A loop tyrosine, flanked by an aspartate and a valine, marked the site on the sporulation and cell division protein SsgA from Acidothermus against which a nanobody was designed. All structures and outcomes were computed rather than measured, each effect coming from a comparison of predicted interfaces.

Target sequence: MNASVHIIEVTEFHLLLDGDSRVITARLHYDPADPYVITVHFDTGVTWVLGRDLLADGLHMEIGDGDVHLRPEGDQLFLTLRSPSGEALLAASRSAIAGFMADTERVVPRGTEHLRVDLDKELARLLP

Starting nanobody: DVQLQESGGGLVQAGGSLRLSCAASGSVSSFPYMGWWRQAPGKEREFVARIFRNGVTQLADSVKGRFTISIDSAENTLALQMNRLKPEDTAVYYCFALKYIQYWGQGTQVTVSS

In silico complex, binder last:
Amino acid sequence: MNASVHIIEVTEFHLLLDGDSRVITARLHYDPADPYVITVHFDTGVTWVLGRDLLADGLHMEIGDGDVHLRPEGDQLFLTLRSPSGEALLAASRSAIAGFMADTERVVPRGTEHLRVDLDKELARLLP
Amino acid sequence: DVQLQESGGGLVQAGGSLRLSCAASGSVSSFPYMGWWRQAPGKEREFVARIFRNGVTQLADSVKGRFTISIDSAENTLALQMNRLKPEDTAVYYCFALKYIQYWGQGTQVTVSS
Repeated sequence: MNASVHIIEVTEFHLLLDGDSRVITARLHYDPADPYVITVHFDTGVTWVLGRDLLADGLHMEIGDGDVHLRPEGDQLFLTLRSPSGEALLAASRSAIAGFMADTERVVPRGTEHLRVDLDKELARLLP
Repeated sequence: DVQLQESGGGLVQAGGSLRLSCAASGSVSSFPYMGWWRQAPGKEREFVARIFRNGVTQLADSVKGRFTISIDSAENTLALQMNRLKPEDTAVYYCFALKYIQYWGQGTQVTVSS
């Protein structure tokens, strides 16, 4: 029913520690049937569901919401994640994230997500 | 930070009705969507319903025709009207809302007895 092009980007995040770093692979996933969100699957088994607008805005400005904070700096995007046990600081390629976001824009332009929701409802009505 | 608080759960006989509410610390009109998930004992979490900011609703097939999701802007709450309840609707129901991240409530128990 929602036969659509899913956008997937595998990229490296660097978990920043005092004087050291550790590489963590993440799979970013955009499903146009859920057009407002990006799902990030870290190879540690952790998954975060982020608003697409968070990543889009965070590429260009420092922004935070609840347990998540983004800060762009040069070609790096710094991500702070908070949990009850503490917080983690991660860095990723800003250009890699921007490329992923551009791919999602080509499938569902931001600001038009409501039209995609309406279209999927119309297609569901036509396809038993 | 967004805080979500569910209410309205309880014990009801099959065929009965319940209305769940979810109060949000932020404006409900500011979320791209809000909705409900449920989790029955020993089962994986199951999508129930969500409502988008533009008023479009999505419901799981198992609840279509029986459940209605709505936003009460005056009370700043999300509601789930559950009619013709069945024992298989027994679960903990969780409110969720998307802002920059997806927030979850603590859950409210719904138990439907035969």

Residues were numbered sequentially along each chain, not by an antibody scheme. At the start, binder Pro32 and Tyr33 (CDR1), Phe52 (CDR2) and Leu98 (CDR3) surrounded that tyrosine, target Tyr36, while binder Arg50 formed a salt bridge with target Asp34. Further along, CDR3 covered a target patch mixing hydrophobic Leu54, Ile63 and Val68 with several aspartates. Each candidate was made from the incumbent, the best design so far, and compared with it.

## Candidate 1

Y33V, Y100F, I101R and Y103E made the modelled interaction much weaker and were discarded. No reliable pose emerged. Plausibly, binder Arg101 was ill suited to hydrophobic target Val68, and binder Glu103 was repelled by target Asp65, but no change could be blamed individually.

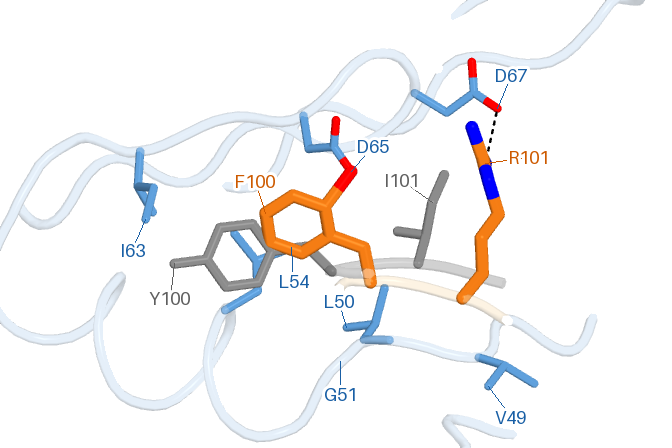
Y100F and I101R near target Leu54, Ile63 and Asp65, with old side chains gray, new ones orange and target residues blue. The close-ups each come from a single predicted structure, whose polar contacts are dashed; the text counts only contacts that most of the models share.

## Candidate 2

Y100F alone was predicted to bind more tightly and became the incumbent. This CDR3 residue lost its hydrogen bonds to target Asp57 and Asp65 and its packing against Asp53. It kept the backbone pairing with target Gly51 and added Gly64 and Val68 to its packing against Leu54, Ile63 and Asp65. Binder Gln102 also gained a backbone pairing with target Val49. Without its hydroxyl, the ring probably settled better into the hydrophobic patch.

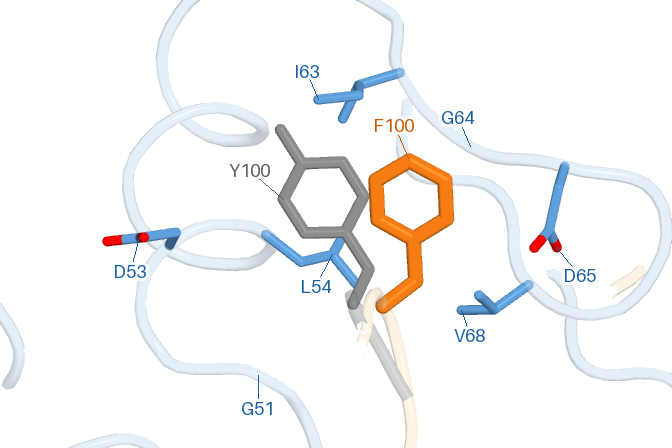
Y100F among target Gly51, Leu54, Ile63, Gly64 and Val68.

## Candidate 3

With P32R, Y33V, R53H and Y103H, the nanobody was far less likely to bind, by the model, and could not be placed with confidence. Binder Arg53 had only grazed target Tyr36, so likelier causes were the disturbed contacts of binder Pro32, Tyr33 and Tyr103 with target Tyr36, Val37 and Asp65, respectively.

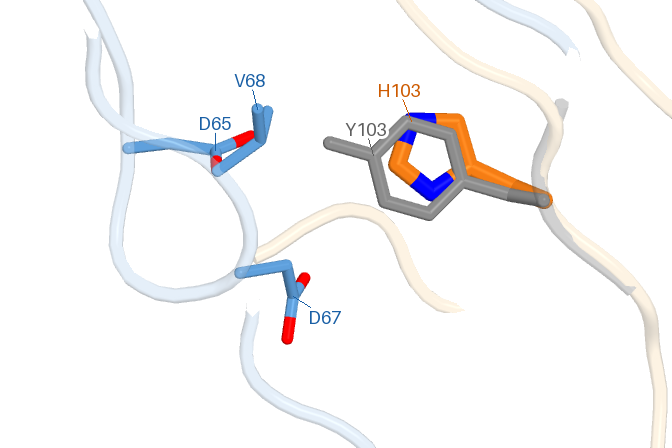
Y103H, overlaid on the earlier design's pose, near target Asp65, Asp67 and Val68.

## Candidate 4

V56T left the modelled interaction essentially unchanged, and the incumbent stayed. The CDR2 valine had rested against target Val117 and Lys121. Threonine, similar in shape but polar, kept the first contact and exchanged the second for a hydrogen bond to target Asp118, apparently an even trade.

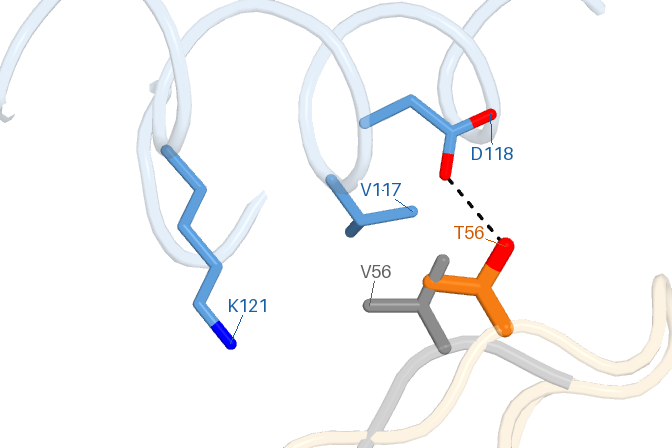
V56T beside target Val117, Asp118 and Lys121.

## Candidate 5

F52Y was computed to be strongly unfavorable. Both rings lay against target Tyr36 and Val117, so the contacts did not explain the loss. One possibility was the cost of burying a hydroxyl without a hydrogen-bonding partner.

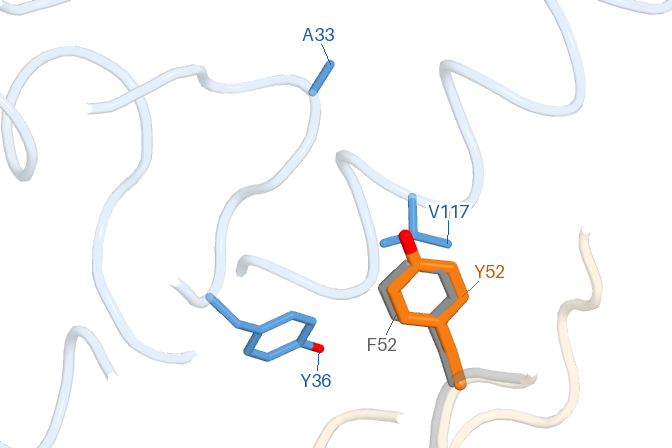
F52Y with target Ala33, Tyr36 and Val117.

## Candidate 6

Combining P32K, F52V, N54F and Y103F gave what was expected to be a much weaker binder, with no dependable pose. The changes replaced residues enclosing target Tyr36 and removed the polar groups that had bonded to target Asp118 and Asp65. Any of these could have mattered.

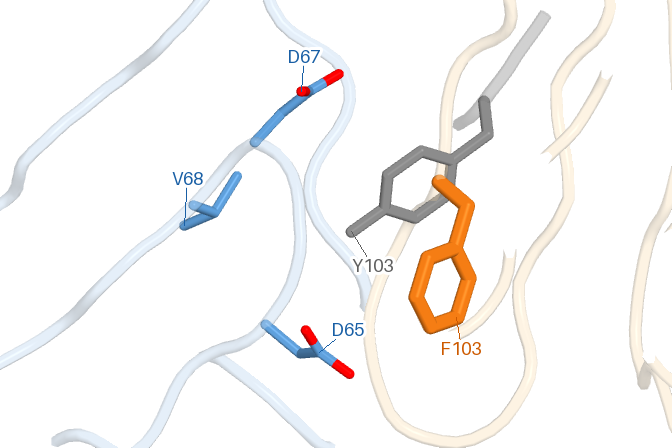
Y103F near target Asp65, Asp67 and Val68.

## Candidate 7

F100E greatly weakened the modelled interaction, leaving the pose uncertain. Glutamate presumably could not replace the ring against target Leu54, Ile63 and Val68, and would have brought negative charge close to target Asp65.

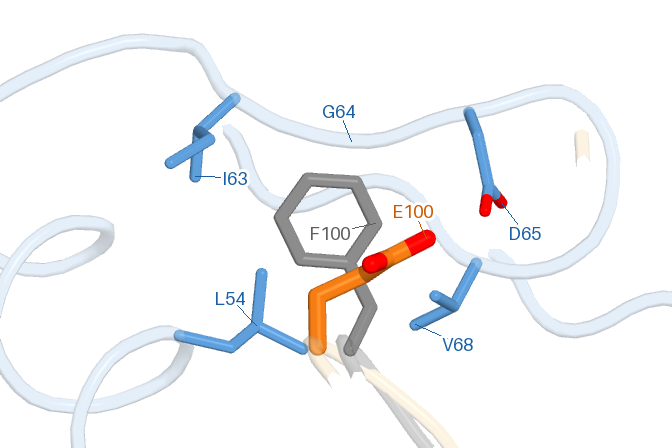
F100E, overlaid on the earlier design's pose, among target Leu54, Ile63, Asp65 and Val68.

## Candidate 8

S29D, V56T, L59D and F96M together strengthened the modelled interaction, and all were carried forward. Of these binder residues, only Thr56 touched the target steadily, retaining Val117 and Lys121 while hydrogen bonding to Asp118. New hydrogen bonds joined binder Tyr33 to target Asp34 and the backbone of binder Thr57 to target Lys121, although binder Gln102 lost its backbone pairing. Since V56T alone had been neutral, the other changes probably contributed indirectly.

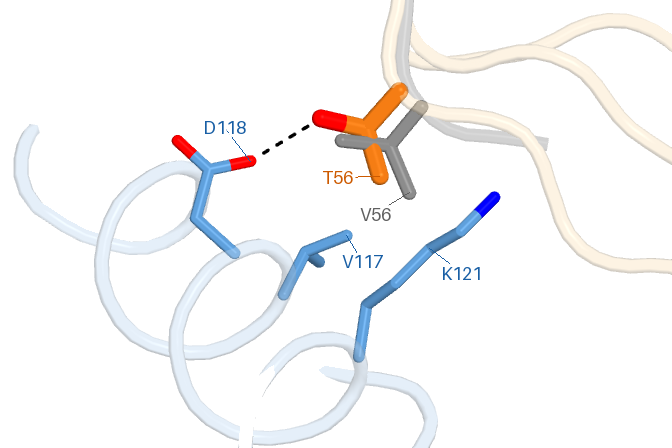
V56T alongside target Val117, Asp118 and Lys121.

## Candidate 9

The F100L variant was predicted to bind far more weakly, and its placement was unreliable. Leucine preserved hydrophobicity, which suggested that the target surface around Leu54, Ile63 and Gly64 also needed the breadth and flatness of an aromatic ring.

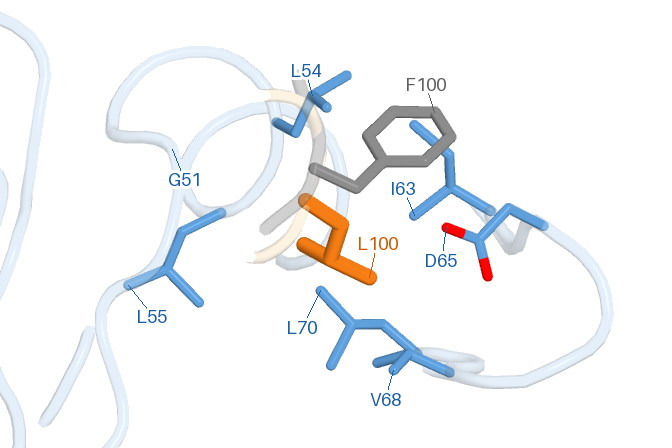
F100L among target Leu54, Ile63, Val68 and Leu70.

## Candidate 10

P32I, T57V, F100R and Y103F were computed to be highly unfavorable as a set. No trustworthy complex resulted. Besides losing the Phe100 ring and the proline next to target Tyr36, the binder gave up hydroxyls that had bonded to target Lys121 and Asp65.

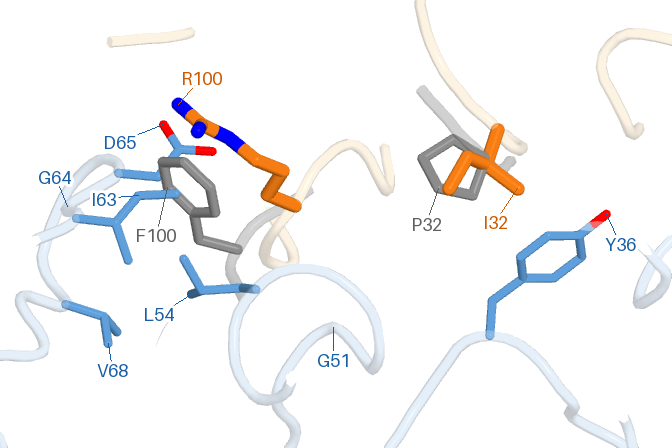
F100R and P32I with target Tyr36, Leu54, Ile63 and Asp65.

## Candidate 11

Y103K made binding much less likely, by the model. The CDR3 lysine formed a salt bridge with target Asp67 but lost the tyrosine's hydrogen bond to target Asp65. Binder Asp1 lost its backbone bonds to both aspartates, and binder Phe100 left target Val68. New contacts with the target stretch from Trp48 to Leu50 suggested a shifted loop, whose cost the salt bridge apparently did not repay.

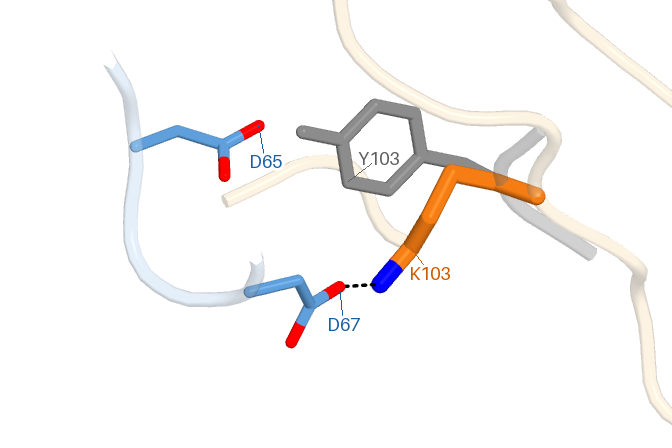
Y103K beside target Asp65 and Asp67.

## Candidate 12

A much weaker binder was expected from N54S, F100R, I101V and Q102L. Binder Arg100 kept the pairing with target Gly51 and made a salt bridge with Asp57, but no longer touched Gly64 or Val68. Binder Ser54 lost packing against target His114, whereas binder Val101 and Leu102 retained their predecessors' partners. The added polar contacts may have been a poor substitute for aromatic packing.

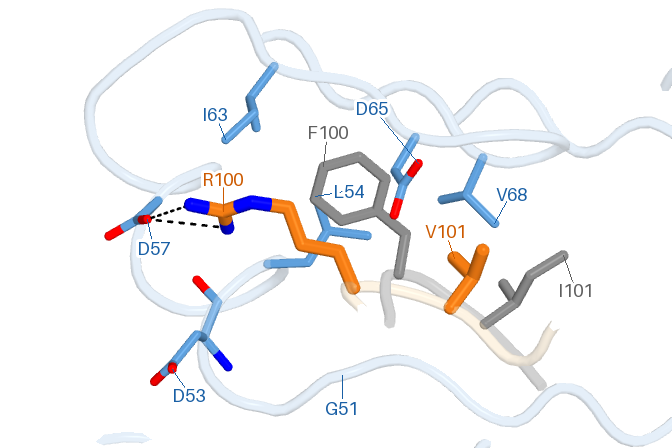
F100R and I101V among target Gly51, Leu54, Asp57, Asp65 and Val68.

## Candidate 13

N54S by itself made little difference to predicted binding and was not adopted. The CDR2 asparagine had leaned on target His114 and hydrogen bonded to Asp118. The shorter serine scarcely reached either, implying that those contacts contributed little.

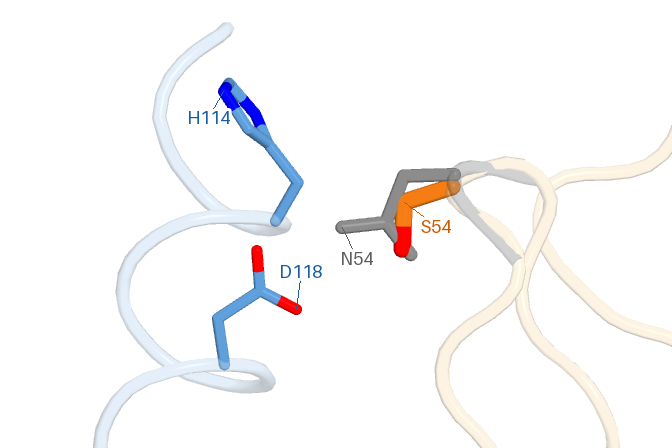
N54S near target His114 and Asp118.

## Candidate 14

After P32S, F52L, N54R and F100N, the modelled interaction was far weaker and lacked a well-defined pose. The binder had lost the aromatic rings facing target Tyr36 and Ile63, a likely but unisolated cause.

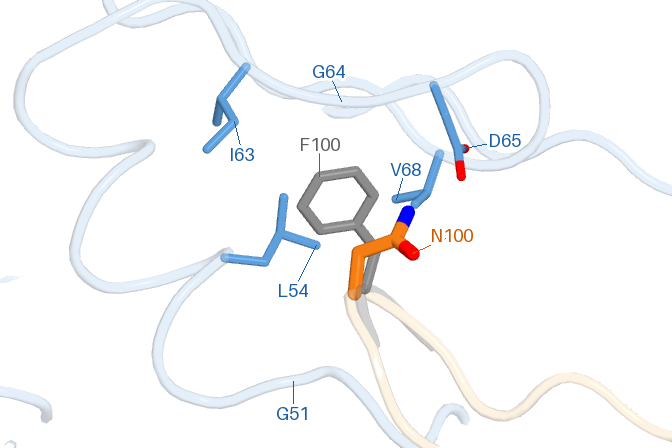
F100N, overlaid on the earlier design's pose, with target Gly51, Leu54, Ile63 and Val68.

## Candidate 15

P32K, F52W, F100L and Y103W yielded a nanobody predicted to bind much more weakly, with no convincing placement. F100L had been damaging alone and could have sufficed, leaving the fit of the bulkier tryptophans near target Tyr36 and Asp65 unresolved.

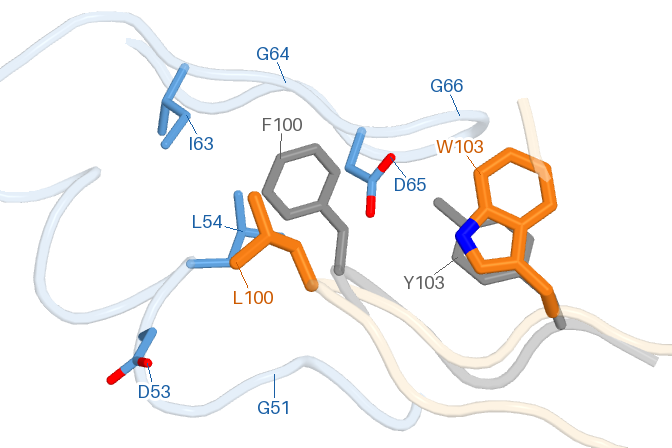
F100L and Y103W near target Leu54, Ile63, Asp65 and Gly66.

## Candidate 16

L98F was computed to be very unfavorable, and no firm pose was found. The CDR3 leucine had nestled against target Tyr36 and Val37, where a larger, rigid ring may not have had room.

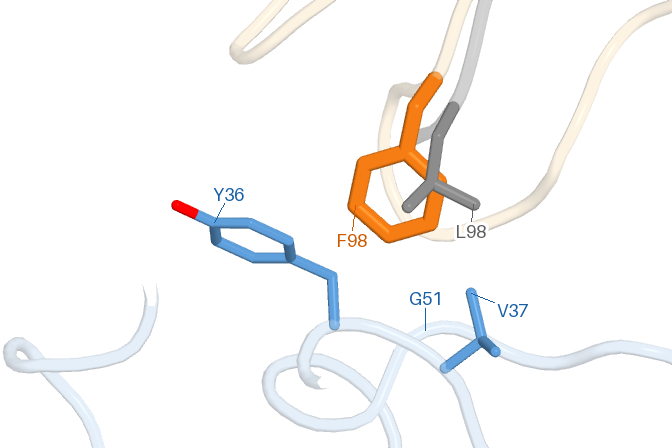
L98F beside target Tyr36, Val37 and Gly51.

## Candidate 17

Carrying Y33M, F52I, F100L and I101T, the design was much less likely to bind, by the model, and its orientation was doubtful. Beyond the costly F100L, it removed the rings around target Tyr36 and a hydrogen bond to target Asp34, and made the partner of target Val68 more polar.

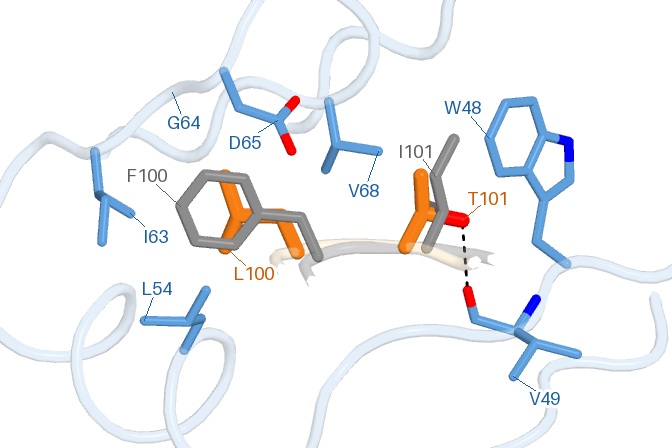
F100L and I101T with target Val49, Leu54, Ile63 and Val68.

## Candidate 18

The CDR2 changes F52I, N54H, T56Y and T57D sharply weakened the modelled interaction. With no credible pose, the cause remained open. Binder Tyr56 may have crowded the target helix at Val117 and Lys121, while binder Ile52 offered target Tyr36 no ring.

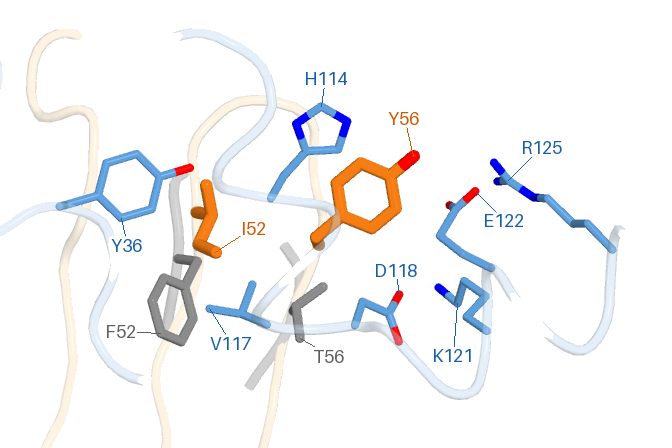
T56Y and F52I near target Tyr36, Val117, Asp118 and Lys121.

## The resulting design

Candidate 8 was the best overall. With Y100F, S29D, V56T, L59D and F96M, it was expected to be a far stronger binder than the starting nanobody, and its interface was predicted with confidence.

Final sequence: DVQLQESGGGLVQAGGSLRLSCAASGSVDSFPYMGWWRQAPGKEREFVARIFRNGTTQDADSVKGRFTISIDSAENTLALQMNRLKPEDTAVYYCMALKFIQYWGQGTQVTVSS

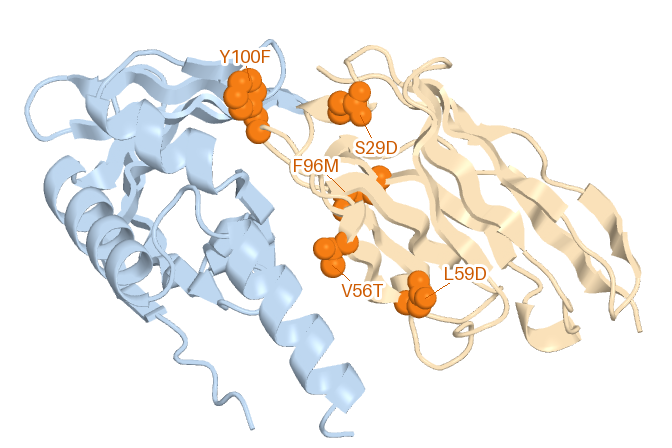
The whole final complex, with the target pale blue, the binder pale orange and side chains that differ from the start as orange spheres.

The predictions favored a binder anchored by phenylalanines at positions 100 and 52. Binder Phe100 covered target Leu54, Ile63 and Val68 while its backbone paired with Gly51; tyrosine served less well there, and leucine or glutamate far worse. Binder Phe52 spanned target Tyr36 and Val117 and did not tolerate even an added hydroxyl. Leucine was preferred to phenylalanine at binder position 98, and a hydrogen-bonding tyrosine to lysine at 103.

Along the target helix, small polar side chains were accommodated, with asparagine or serine at binder position 54 and threonines at 56 and 57. Binder Pro32, Tyr33 and Ile101 were changed only in groups, so their individual importance remained unknown. Above all, the predictions argued against reshaping the hydrophobic packing around target Tyr36, or trading CDR3 aromatic rings for positive charges, however acidic the neighboring target surface.